# Designing an antibody against a COQ10 START-domain protein

The target is the coenzyme Q-binding protein COQ10 START domain-containing protein from *Oxalobacter*. Nothing here was tested at the bench: the structures and every effect on binding are a model's predictions. Residues are numbered sequentially along each chain.

Target sequence: MTIVHKSVVLSYSAEQMYALVENIEAYPSFLPWCDSVDVQRDNVNHTAVATISINFCGIRQSFSTCNVNVAPVSIQMRLVRGPFRKLDGRWIFTALNDRQCRVELHLAYEFSHFFLEKLIGPVFDIVTSSLVDSFCERAKKVYG

Starting antibody, heavy and light variable domains: VH: EVQLVESGGGLVKPGGSLKLSCAASGFTSLTSAMSWVRQTPEKRLEWVAMILVRTGDIYYPDSVKGRFTISRDNAKNTLYLQMSSLRSEDTAMYYCARLDLITNREYWGQGTLVTVSS VL: DIQMTQSPASQSASLGESVTITCLASQTIGDDLAWYQQKPGKSPQLLIYAASNLADGVPSRFSGSGSGTKFSFKISSLQAEDFVSYYCQQMGSEVLTFGGGTKLEIK

Modelled complex:
């Protein structure tokens, strides 16, 4: 089981940061490891099924999550399909004031078997450890 | 078509050494694990070595650790098993296998017979 | 090392019947179990990976189930070519181990 917990305070509102992270369709345009996405949204229930295709150092892999959105507070992600025995994640956006928020990412994952973990684990660790920083850079480009 | 062809088997005395080769046709993807698996005269299957192509990580069971060495020559697309300090219980048909850890496609050679006897 | 106890060691059955073979792992391996078929004089051939997924080109009469320590392999509607040997293999650790095998014989 690999656990990722990242937290950062940013000079953007919780609404702004939630909007960036929830806009999964834009991921391929600014995440260099993200090859493509497919997002099927249910706006009545505030859920989405997202399939994310990773291409990093010649390793190609995809996975799907079911996301439950509580705007602008949280996005919870659960495994639907992929090379994982377990995958569970949550983004949390805490408003500190009108212009600042705390952005947290909590991920827990375990790959299907030992050799798959050895092959993909280092790649996926790099991807997940860089996520918060990538959204920080994206916020600068989008909001100034 | 992917083909794996083992060679280098034969008769050897206890304590002796032997080097097996597995020539692969076609490309070997970076997502592959290559292994040696043996089948004893009693038809038991025993895994004896594995190498991950991308990382070069190597794994052995305790029964052969320190006596067997797996290696790969990328330029020749050939897998090797160097066996030393051979024992009678090492007598088996030795197979080369390739598993793609992403697609789960698996390929086996025909085997090469190793007989360890006085 | 994880020990795999495969049963039965041999099984007789008639064409068109169904058979079930079991493997017990000495410790939990999640779903990291494969099933292999071996015809006489040939190398093993993968049938099922990750306990329940059919390998490419494997007929649907083969199926697998289980997780943790207990796993089952079933052949429905046995055909003449199915009367060969079968092995389970675990990949739940860095040391792979096989079950002892099951020889399926025509009655």
């Amino acid at each position: 089981m690999t656990i990722v917990h990242k937290s950062v305070v940013l000079s953007y509102s919780a609404e702004q940061m939630y909007a960036l992270v929830e806009n999964i369709e834009a991921y391929p345009s600014f995440l260099p490891w993200c090859d493509s996405v497919d997002v099927q949204r249910d706006n009545v229930n505030h859920t989405a099924v997202a399939t994310i295709s990773i291409n990093f150092c010649g390793i190609r892999q995809s996975f799907s999550t079911c996301n439950v959105n509580v705007a602008p507070v949280s996005i919870q992600m659960r495994l639907v399909r992929g090379p994982f025995r377990k995958l569970d994640g949550r983004w949390i956006f805490t408003a500190l004031n009108d212009r600042q928020c705390r952005v947290e990412l909590h991920l827990a994952y375990e790959f299907s078997h030992f050799f798959l973990e050895k092959l993909i684990g280092p790649v996926f660790d790099i991807v997940t450890s860089s996520l918060v920083d990538s959204f920080c850079e994206r916020a600068k480009k989008v909001y100034g | 078509e992917v083909q794996l062809v083992e060679s280098g088997g034969g008769l050897v005395k206890p304590g002796g050494s032997l080097k097996l080769s597995c020539a692969a046709s076609g490309f070997t993807s970076l997502t592959s694990a290559m292994s040696w698996v043996r089948q004893t005269p009693e038809k038991r299957l025993e895994w004896v070595a594995m190498i991950l192509v991308r990382t070069g990580d190597i794994y052995y069971p305790d029964s052969v650790k320190g006596r067997f060495t797996i290696s790969r020559d990328n330029a020749k697309n050939t897998l090797y098993l160097q066996m030393s300090s051979l024992r009678s219980e090492d007598t088996a048909m030795y197979y080369c296998a390739r598993l793609d850890l992403i697609t789960n496609r698996e390929y086996w050679g025909q085997g090469t017979l190793v007989t360890v006897s006085s | 090392d994880i020990q795999m106890t495969q049963s039965p060691a041999s099984q007789s059955a008639s064409l068109g019947e169904s058979v079930t073979i079991t493997c017990l792992a000495s410790q939990t391996i999640g779903d990291d179990l494969a099933w292999y078929q071996q015809k006489p004089g040939k190398s093993p051939q993968l049938l099922i990976y990750a306990a329940s997924n059919l390998a490419d080109g494997v007929p649907s009469r083969f199926s697998g189930s289980g997780s943790g320590t207990k796993f089952s392999f079933k052949i429905s509607s046995l055909q003449a070519e199915d009367f060969v040997s079968y092995y389970c293999q675990q990949m739940g650790s860095e040391v792979l181990t096989f079950g002892g095998g099951t020889k399926l014989e025509i009655k």

## The heavy-chain loops and the light chain near R85

Would the heavy L101→H variant be a stronger or a weaker candidate for binding the target? Weaker, the model predicts, so the starting design stays the best design so far. L101, in CDR-H3, rests against the target's F115 and L119. The model finds no dependable placement for H101. Histidine is more polar than leucine, which probably suits this greasy spot less well.

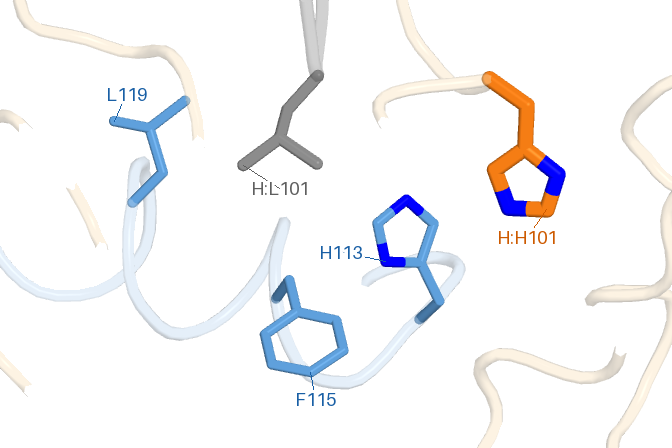
The heavy L101→H mutation, laid onto the earlier design's pose, with the old side chain in gray, the new one in orange and target residues H113, F115 and L119 in blue. Each close-up shows one of several predicted models, with close polar atoms joined by dashes; the description keeps to bonds found in a majority of the models.

Heavy L52→G together with light D32→Y: good idea or bad idea for binding? Bad idea; predicted binding drops, and the starting design is kept. Heavy L52, in CDR-H2, only grazes the target's F115 and K118, while light D32, in CDR-L1, forms a salt bridge with R85 and touches H113. Neither replacement settles into a reliable position. Glycine has no side chain to offer and tyrosine cannot replace aspartate's charge, but the round doesn't say which change matters more.

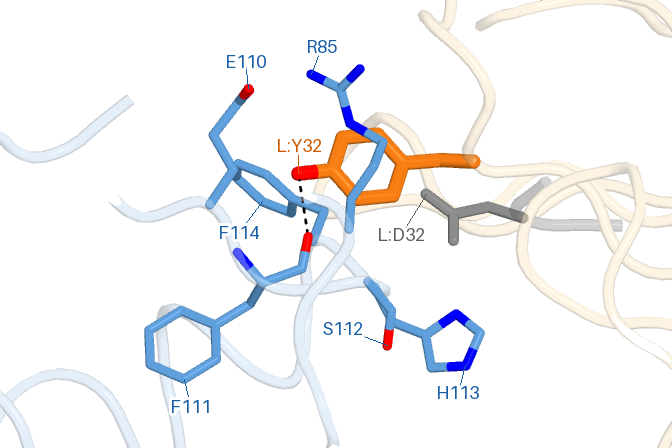
The light D32→Y mutation near target residues R85, E110, F111, S112, H113 and F114.

Next come three CDR-H2 mutations at once: heavy L52→Y, R54→T and Y59→W. Compared with the best design so far, has binding improved? No, the model expects it to decline, and the starting design stands. R54 hydrogen-bonds to the backbone of the target's C57 and lies against I59 and L119; Y59 covers F114 and F115. None of the new side chains gets a trustworthy pose. Threonine is shorter than arginine and uncharged, so it may not replace that reach, though the three effects can't be separated.

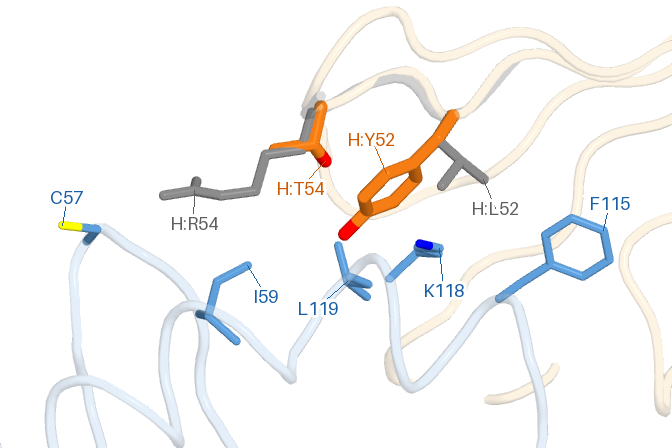
Heavy R54→T and L52→Y, laid onto the earlier design's pose, near target residues C57, I59, F115, K118 and L119.

Would heavy R54→W, D57→Q and L101→S together make a stronger or a weaker candidate? Weaker, by prediction, and the starting design carries on. Besides R54 and L101, this set changes D57, which makes only slight contact with the target's K118. The model can't place any of the three newcomers with confidence. Serine is small and polar, a doubtful substitute for leucine beside F115 and L119, but the loss belongs to the set as a whole.

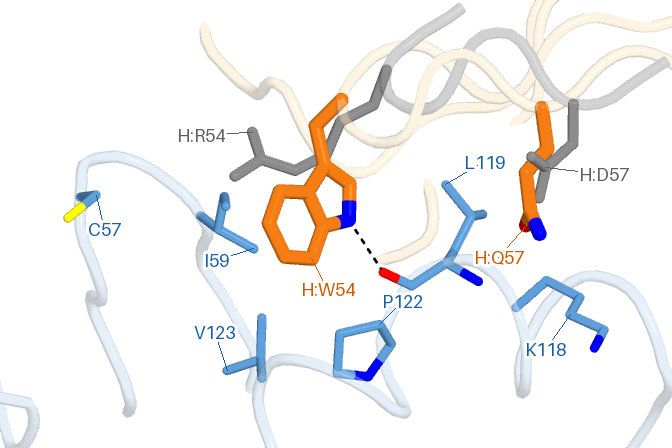
Heavy R54→W and D57→Q near target residues C57, I59, K118, L119, P122 and V123.

## The light-chain loops beside S112 and F114

Light D32→N: good idea or bad idea for binding? Good idea; predicted affinity rises by a large margin, and this becomes the best design so far. The salt bridge from D32 to the target's R85 goes, and the N32 side chain hydrogen-bonds to the backbone of S112 instead. As the only mutation, it owns the gain. A plausible reason is that a neutral, compact amide suits this polar loop better than a full negative charge does.

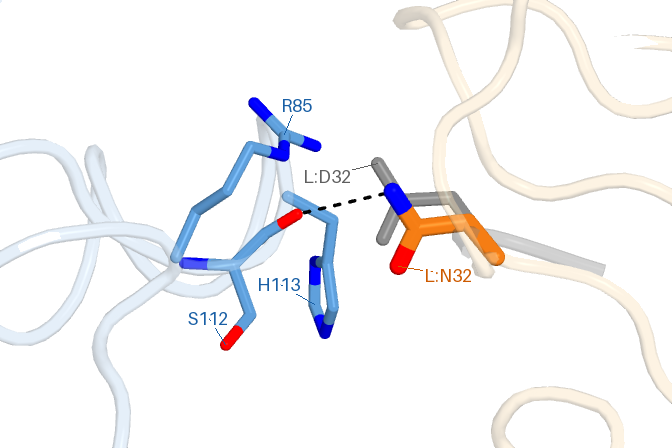
The light D32→N mutation near target residues R85, S112 and H113.

With N32 in place, does light G92→Y improve binding over the best design so far? No, predicted binding is on a par, and the design with G92 is kept. G92, in CDR-L3, has no lasting contact with the target. Y92 gains a hydrogen bond between its own backbone and that of F114. The bulky aromatic side chain makes no listed contact itself, which may be why so little changes.

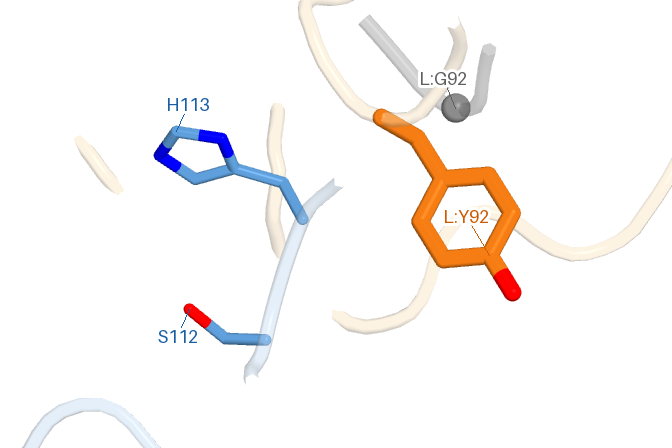
The light G92→Y mutation near target residues S112 and H113.

## From the L119 helix to the S112 loop

Would heavy I102→Q make a stronger or a weaker candidate? Much weaker, according to the model, so I102 stays. This CDR-H3 residue nestles against the target's Q61, L119 and I120. The model is unsure where Q102 goes. Two of those three neighbors are greasy, so swapping a hydrophobic side chain for a polar amide probably gives up favorable burial.

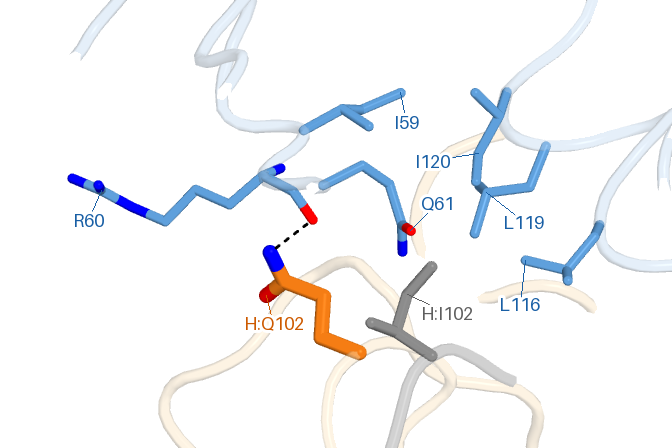
The heavy I102→Q mutation near target residues I59, R60, Q61, L116, L119 and I120.

Light N32→H plus light E94→W: good idea or bad idea? Bad idea; predicted binding falls sharply, and N32 and E94 both remain. N32 holds the backbone of S112, while E94, in CDR-L3, sits against F114. Neither new side chain has a pose worth trusting. Both are bulkier than what they replace, so crowding is possible, but the contacts can't assign the blame.

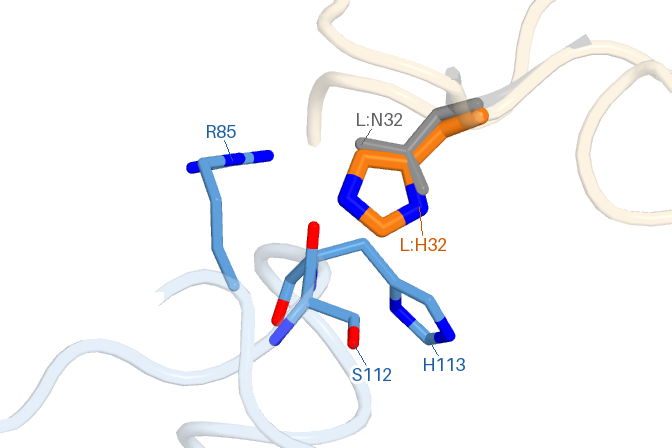
The light N32→H mutation, laid onto the earlier design's pose, near target residues R85, S112 and H113.

Does heavy R54→A, on its own, improve on the best design so far? No, the model scores binding as about equal, and R54 is retained. The hydrogen bond to C57's backbone disappears, and A54 just brushes I59 and L119, where arginine also reached C57. Losing all that at so little predicted cost suggests the arginine's contacts are roughly offset, perhaps by the price of stripping water from its charge.

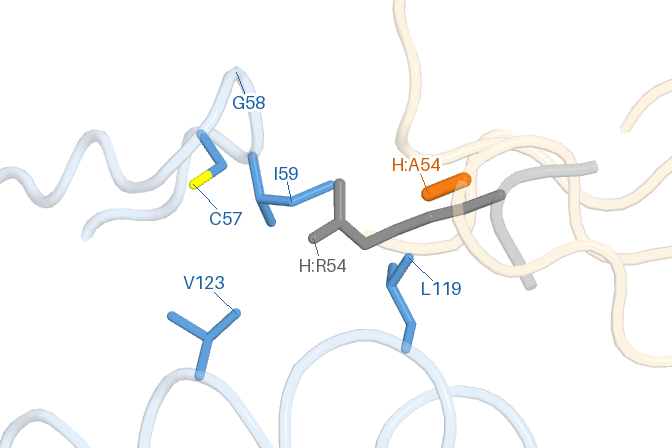
The heavy R54→A mutation near target residues C57, G58, I59, L119 and V123.

Would heavy L52→I and L101→M, with light S93→T, make a stronger or a weaker candidate? Much weaker, the model predicts, and the best design so far is unchanged. L52 now lies on the target's F115, L101 touches F115 and L119, and S93 skims F114 and F115. All three replacements lack a confident position. These are mild swaps that largely preserve polarity, so the likelier issue is shape, though the contacts don't show it directly.

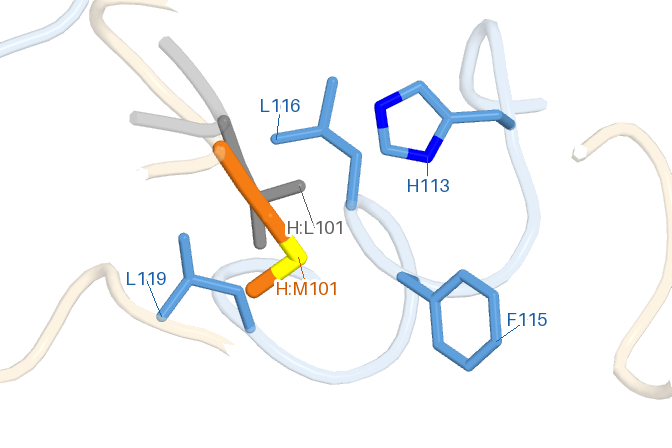
The heavy L101→M mutation near target residues H113, F115, L116 and L119.

Heavy R54→N, light I29→T and light N32→R: good idea or bad idea for binding? Bad idea; a large drop is predicted, and all three original residues stay. I29 has no steady contact with the target, whereas N32 bonds to S112's backbone and R54 to C57's. The new residues can't be placed reliably. Arginine at light 32 brings a positive charge near the target's own R85, a likely source of repulsion, but the mutations were not tested apart.

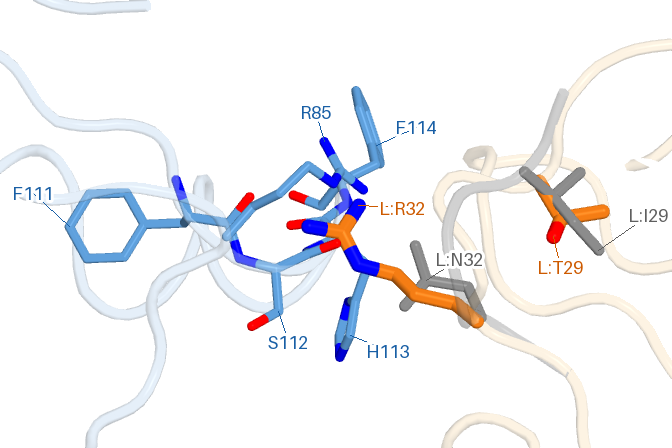
Light N32→R and I29→T, laid onto the earlier design's pose, near target residues R85, F111, S112, H113 and F114.

## Both chains around F115

Do heavy Y59→F and I102→L together improve binding over the best design so far? No, it is predicted to decline, and Y59 and I102 remain. F59 still covers F114 and F115, just as Y59 does. L102 keeps Q61 and L119 but loses I120. That lost contact may contribute, as may the missing tyrosine hydroxyl; the contacts don't settle it.

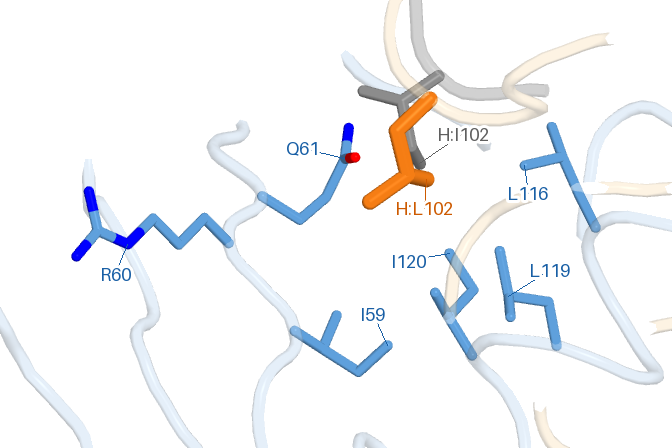
The heavy I102→L mutation near target residues I59, R60, Q61, L116, L119 and I120.

Would light G30→Y and M91→I make a stronger or a weaker candidate? Stronger, by the model's estimate, and this pair is carried forward as the best design so far. G30, in CDR-L1, touches nothing steadily, but Y30 lies against the target's R85. I91, in CDR-L3, keeps M91's contacts with H113 and F115. An aromatic ring beside an arginine is often favorable, so Y30 may help, though the pair was only tried together.

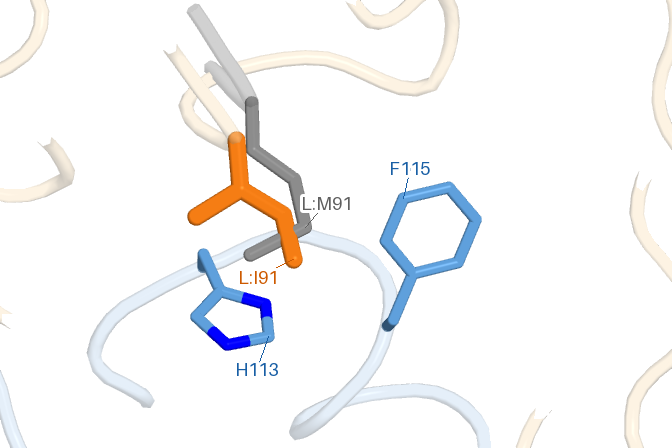
The light M91→I mutation near target residues H113 and F115.

Heavy R54→A returns, now with heavy I58→T and light L96→I: good idea or bad idea? Good idea; predicted affinity rises, and the trio joins the best design so far. A54 keeps I59 but gives up L119 and the hydrogen bond to C57. T58, like I58, has no steady contact, and I96 stays on F115 as L96 did. Elsewhere, heavy L30 now meets G58 and I59, and heavy L52 meets K118. Those new contacts may compensate for the arginine's, but no single mutation can claim the gain.

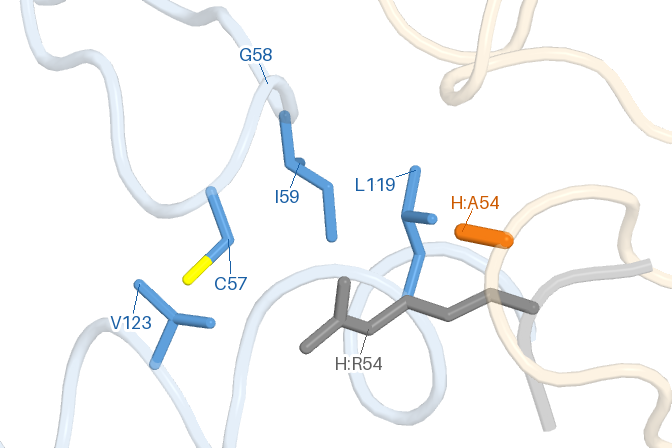
The heavy R54→A mutation near target residues C57, G58, I59, L119 and V123.

## The light-chain loops and the heavy chain over K118

Does light N32→H with E94→M improve binding over the best design so far? No, the model predicts a steep decline, and N32 and E94 stay. Oddly, H32 keeps the hydrogen bond to S112's backbone and adds one to R85, while M94 still rests on F114. The contacts don't explain this result. They do show that a longer contact list need not mean better predicted binding.

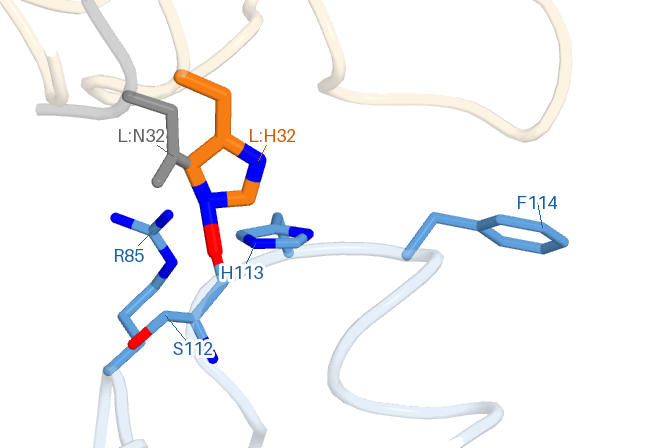
The light N32→H mutation near target residues R85, S112, H113 and F114.

Would light Y30→F, E94→Y and I96→L make a stronger or a weaker candidate? Far weaker, it is predicted, so the best design so far holds. Y30 sits on R85, E94 on F114 and I96 on F115; the model commits to no placement for their replacements. Phenylalanine keeps the ring but drops tyrosine's hydroxyl, and E94→Y removes a charge. Which one hurts is unresolved.

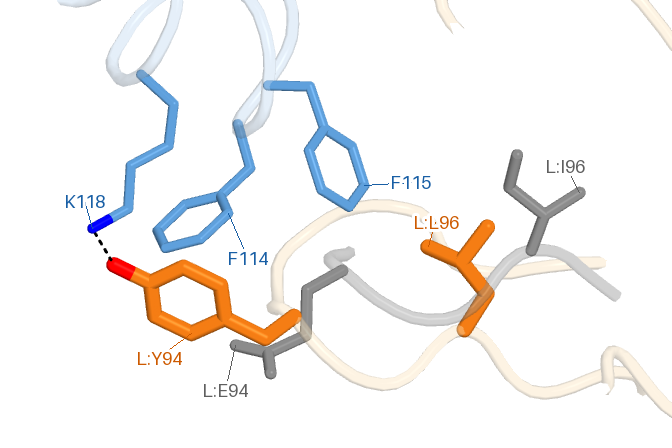
Light E94→Y and I96→L near target residues F114, F115 and K118.

Heavy L30→R, L52→P and L101→M: good idea or bad idea for binding? Bad idea; predicted binding drops a long way, and the three leucines stay. L30 touches G58 and I59, L52 touches K118, and L101 spans F115 and L119. No replacement finds a convincing pose. Arginine puts a charge where leucine met greasy I59, and proline stiffens the loop, so either could plausibly contribute.

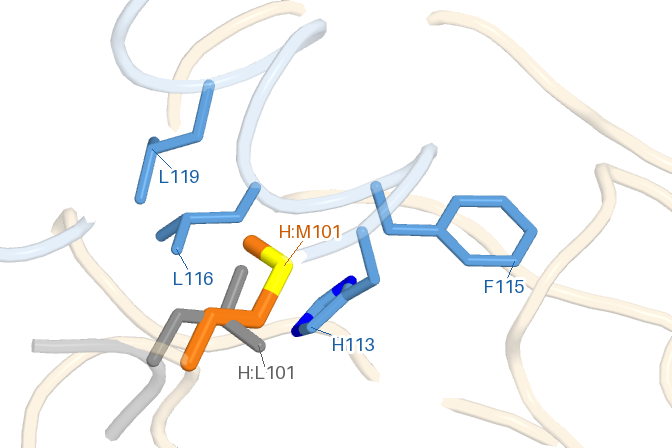
The heavy L101→M mutation near target residues H113, F115, L116 and L119.

The overall best is therefore the design from the R54→A, I58→T and L96→I round, which also carries light N32, Y30 and I91. It is predicted to bind far better than the starting antibody.

Final design, heavy and light variable domains: VH: EVQLVESGGGLVKPGGSLKLSCAASGFTSLTSAMSWVRQTPEKRLEWVAMILVATGDTYYPDSVKGRFTISRDNAKNTLYLQMSSLRSEDTAMYYCARLDLITNREYWGQGTLVTVSS VL: DIQMTQSPASQSASLGESVTITCLASQTIYDNLAWYQQKPGKSPQLLIYAASNLADGVPSRFSGSGSGTKFSFKISSLQAEDFVSYYCQQIGSEVITFGGGTKLEIK

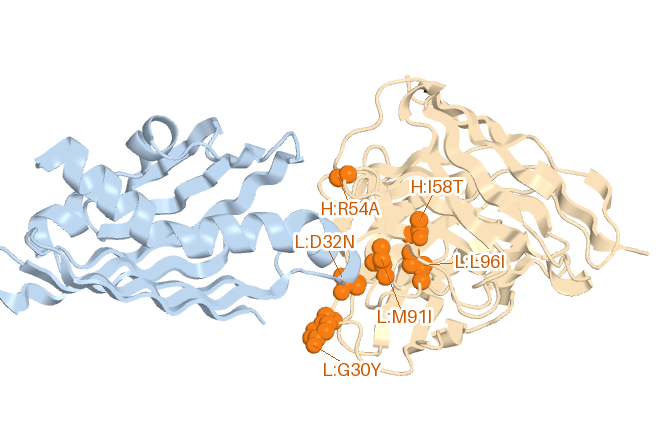
The whole final complex, with the target in pale blue, the antibody in pale orange and the side chains that differ from the start as orange spheres.

## What this target wants from a binder

The predictions favor a greasy core over the target's F114, F115 and L119. Heavy L101 and I102 anchor it: histidine at 101 and glutamine at 102 each lose ground alone, and every other swap there sits in a losing group. Heavy M50, never varied, and Y59 also cover the phenylalanines, with light I91 and I96 beside them.

At light 32, the predictions favor a small, neutral side chain that can hydrogen-bond to S112's backbone. Asparagine beats aspartate on its own, while tyrosine, histidine and arginine appear only in losing combinations. Next to it, tyrosine at light 30 looks promising against R85, with credit shared with I91.

Heavy 54 doesn't need its arginine: alanine is neutral alone and part of a winning trio. Heavy L52 and light E94 are best left as they are, since every round that changes them loses, though never in isolation. Above all, the predictions advise against polar side chains in the greasy core, and against judging a mutation by its number of contacts.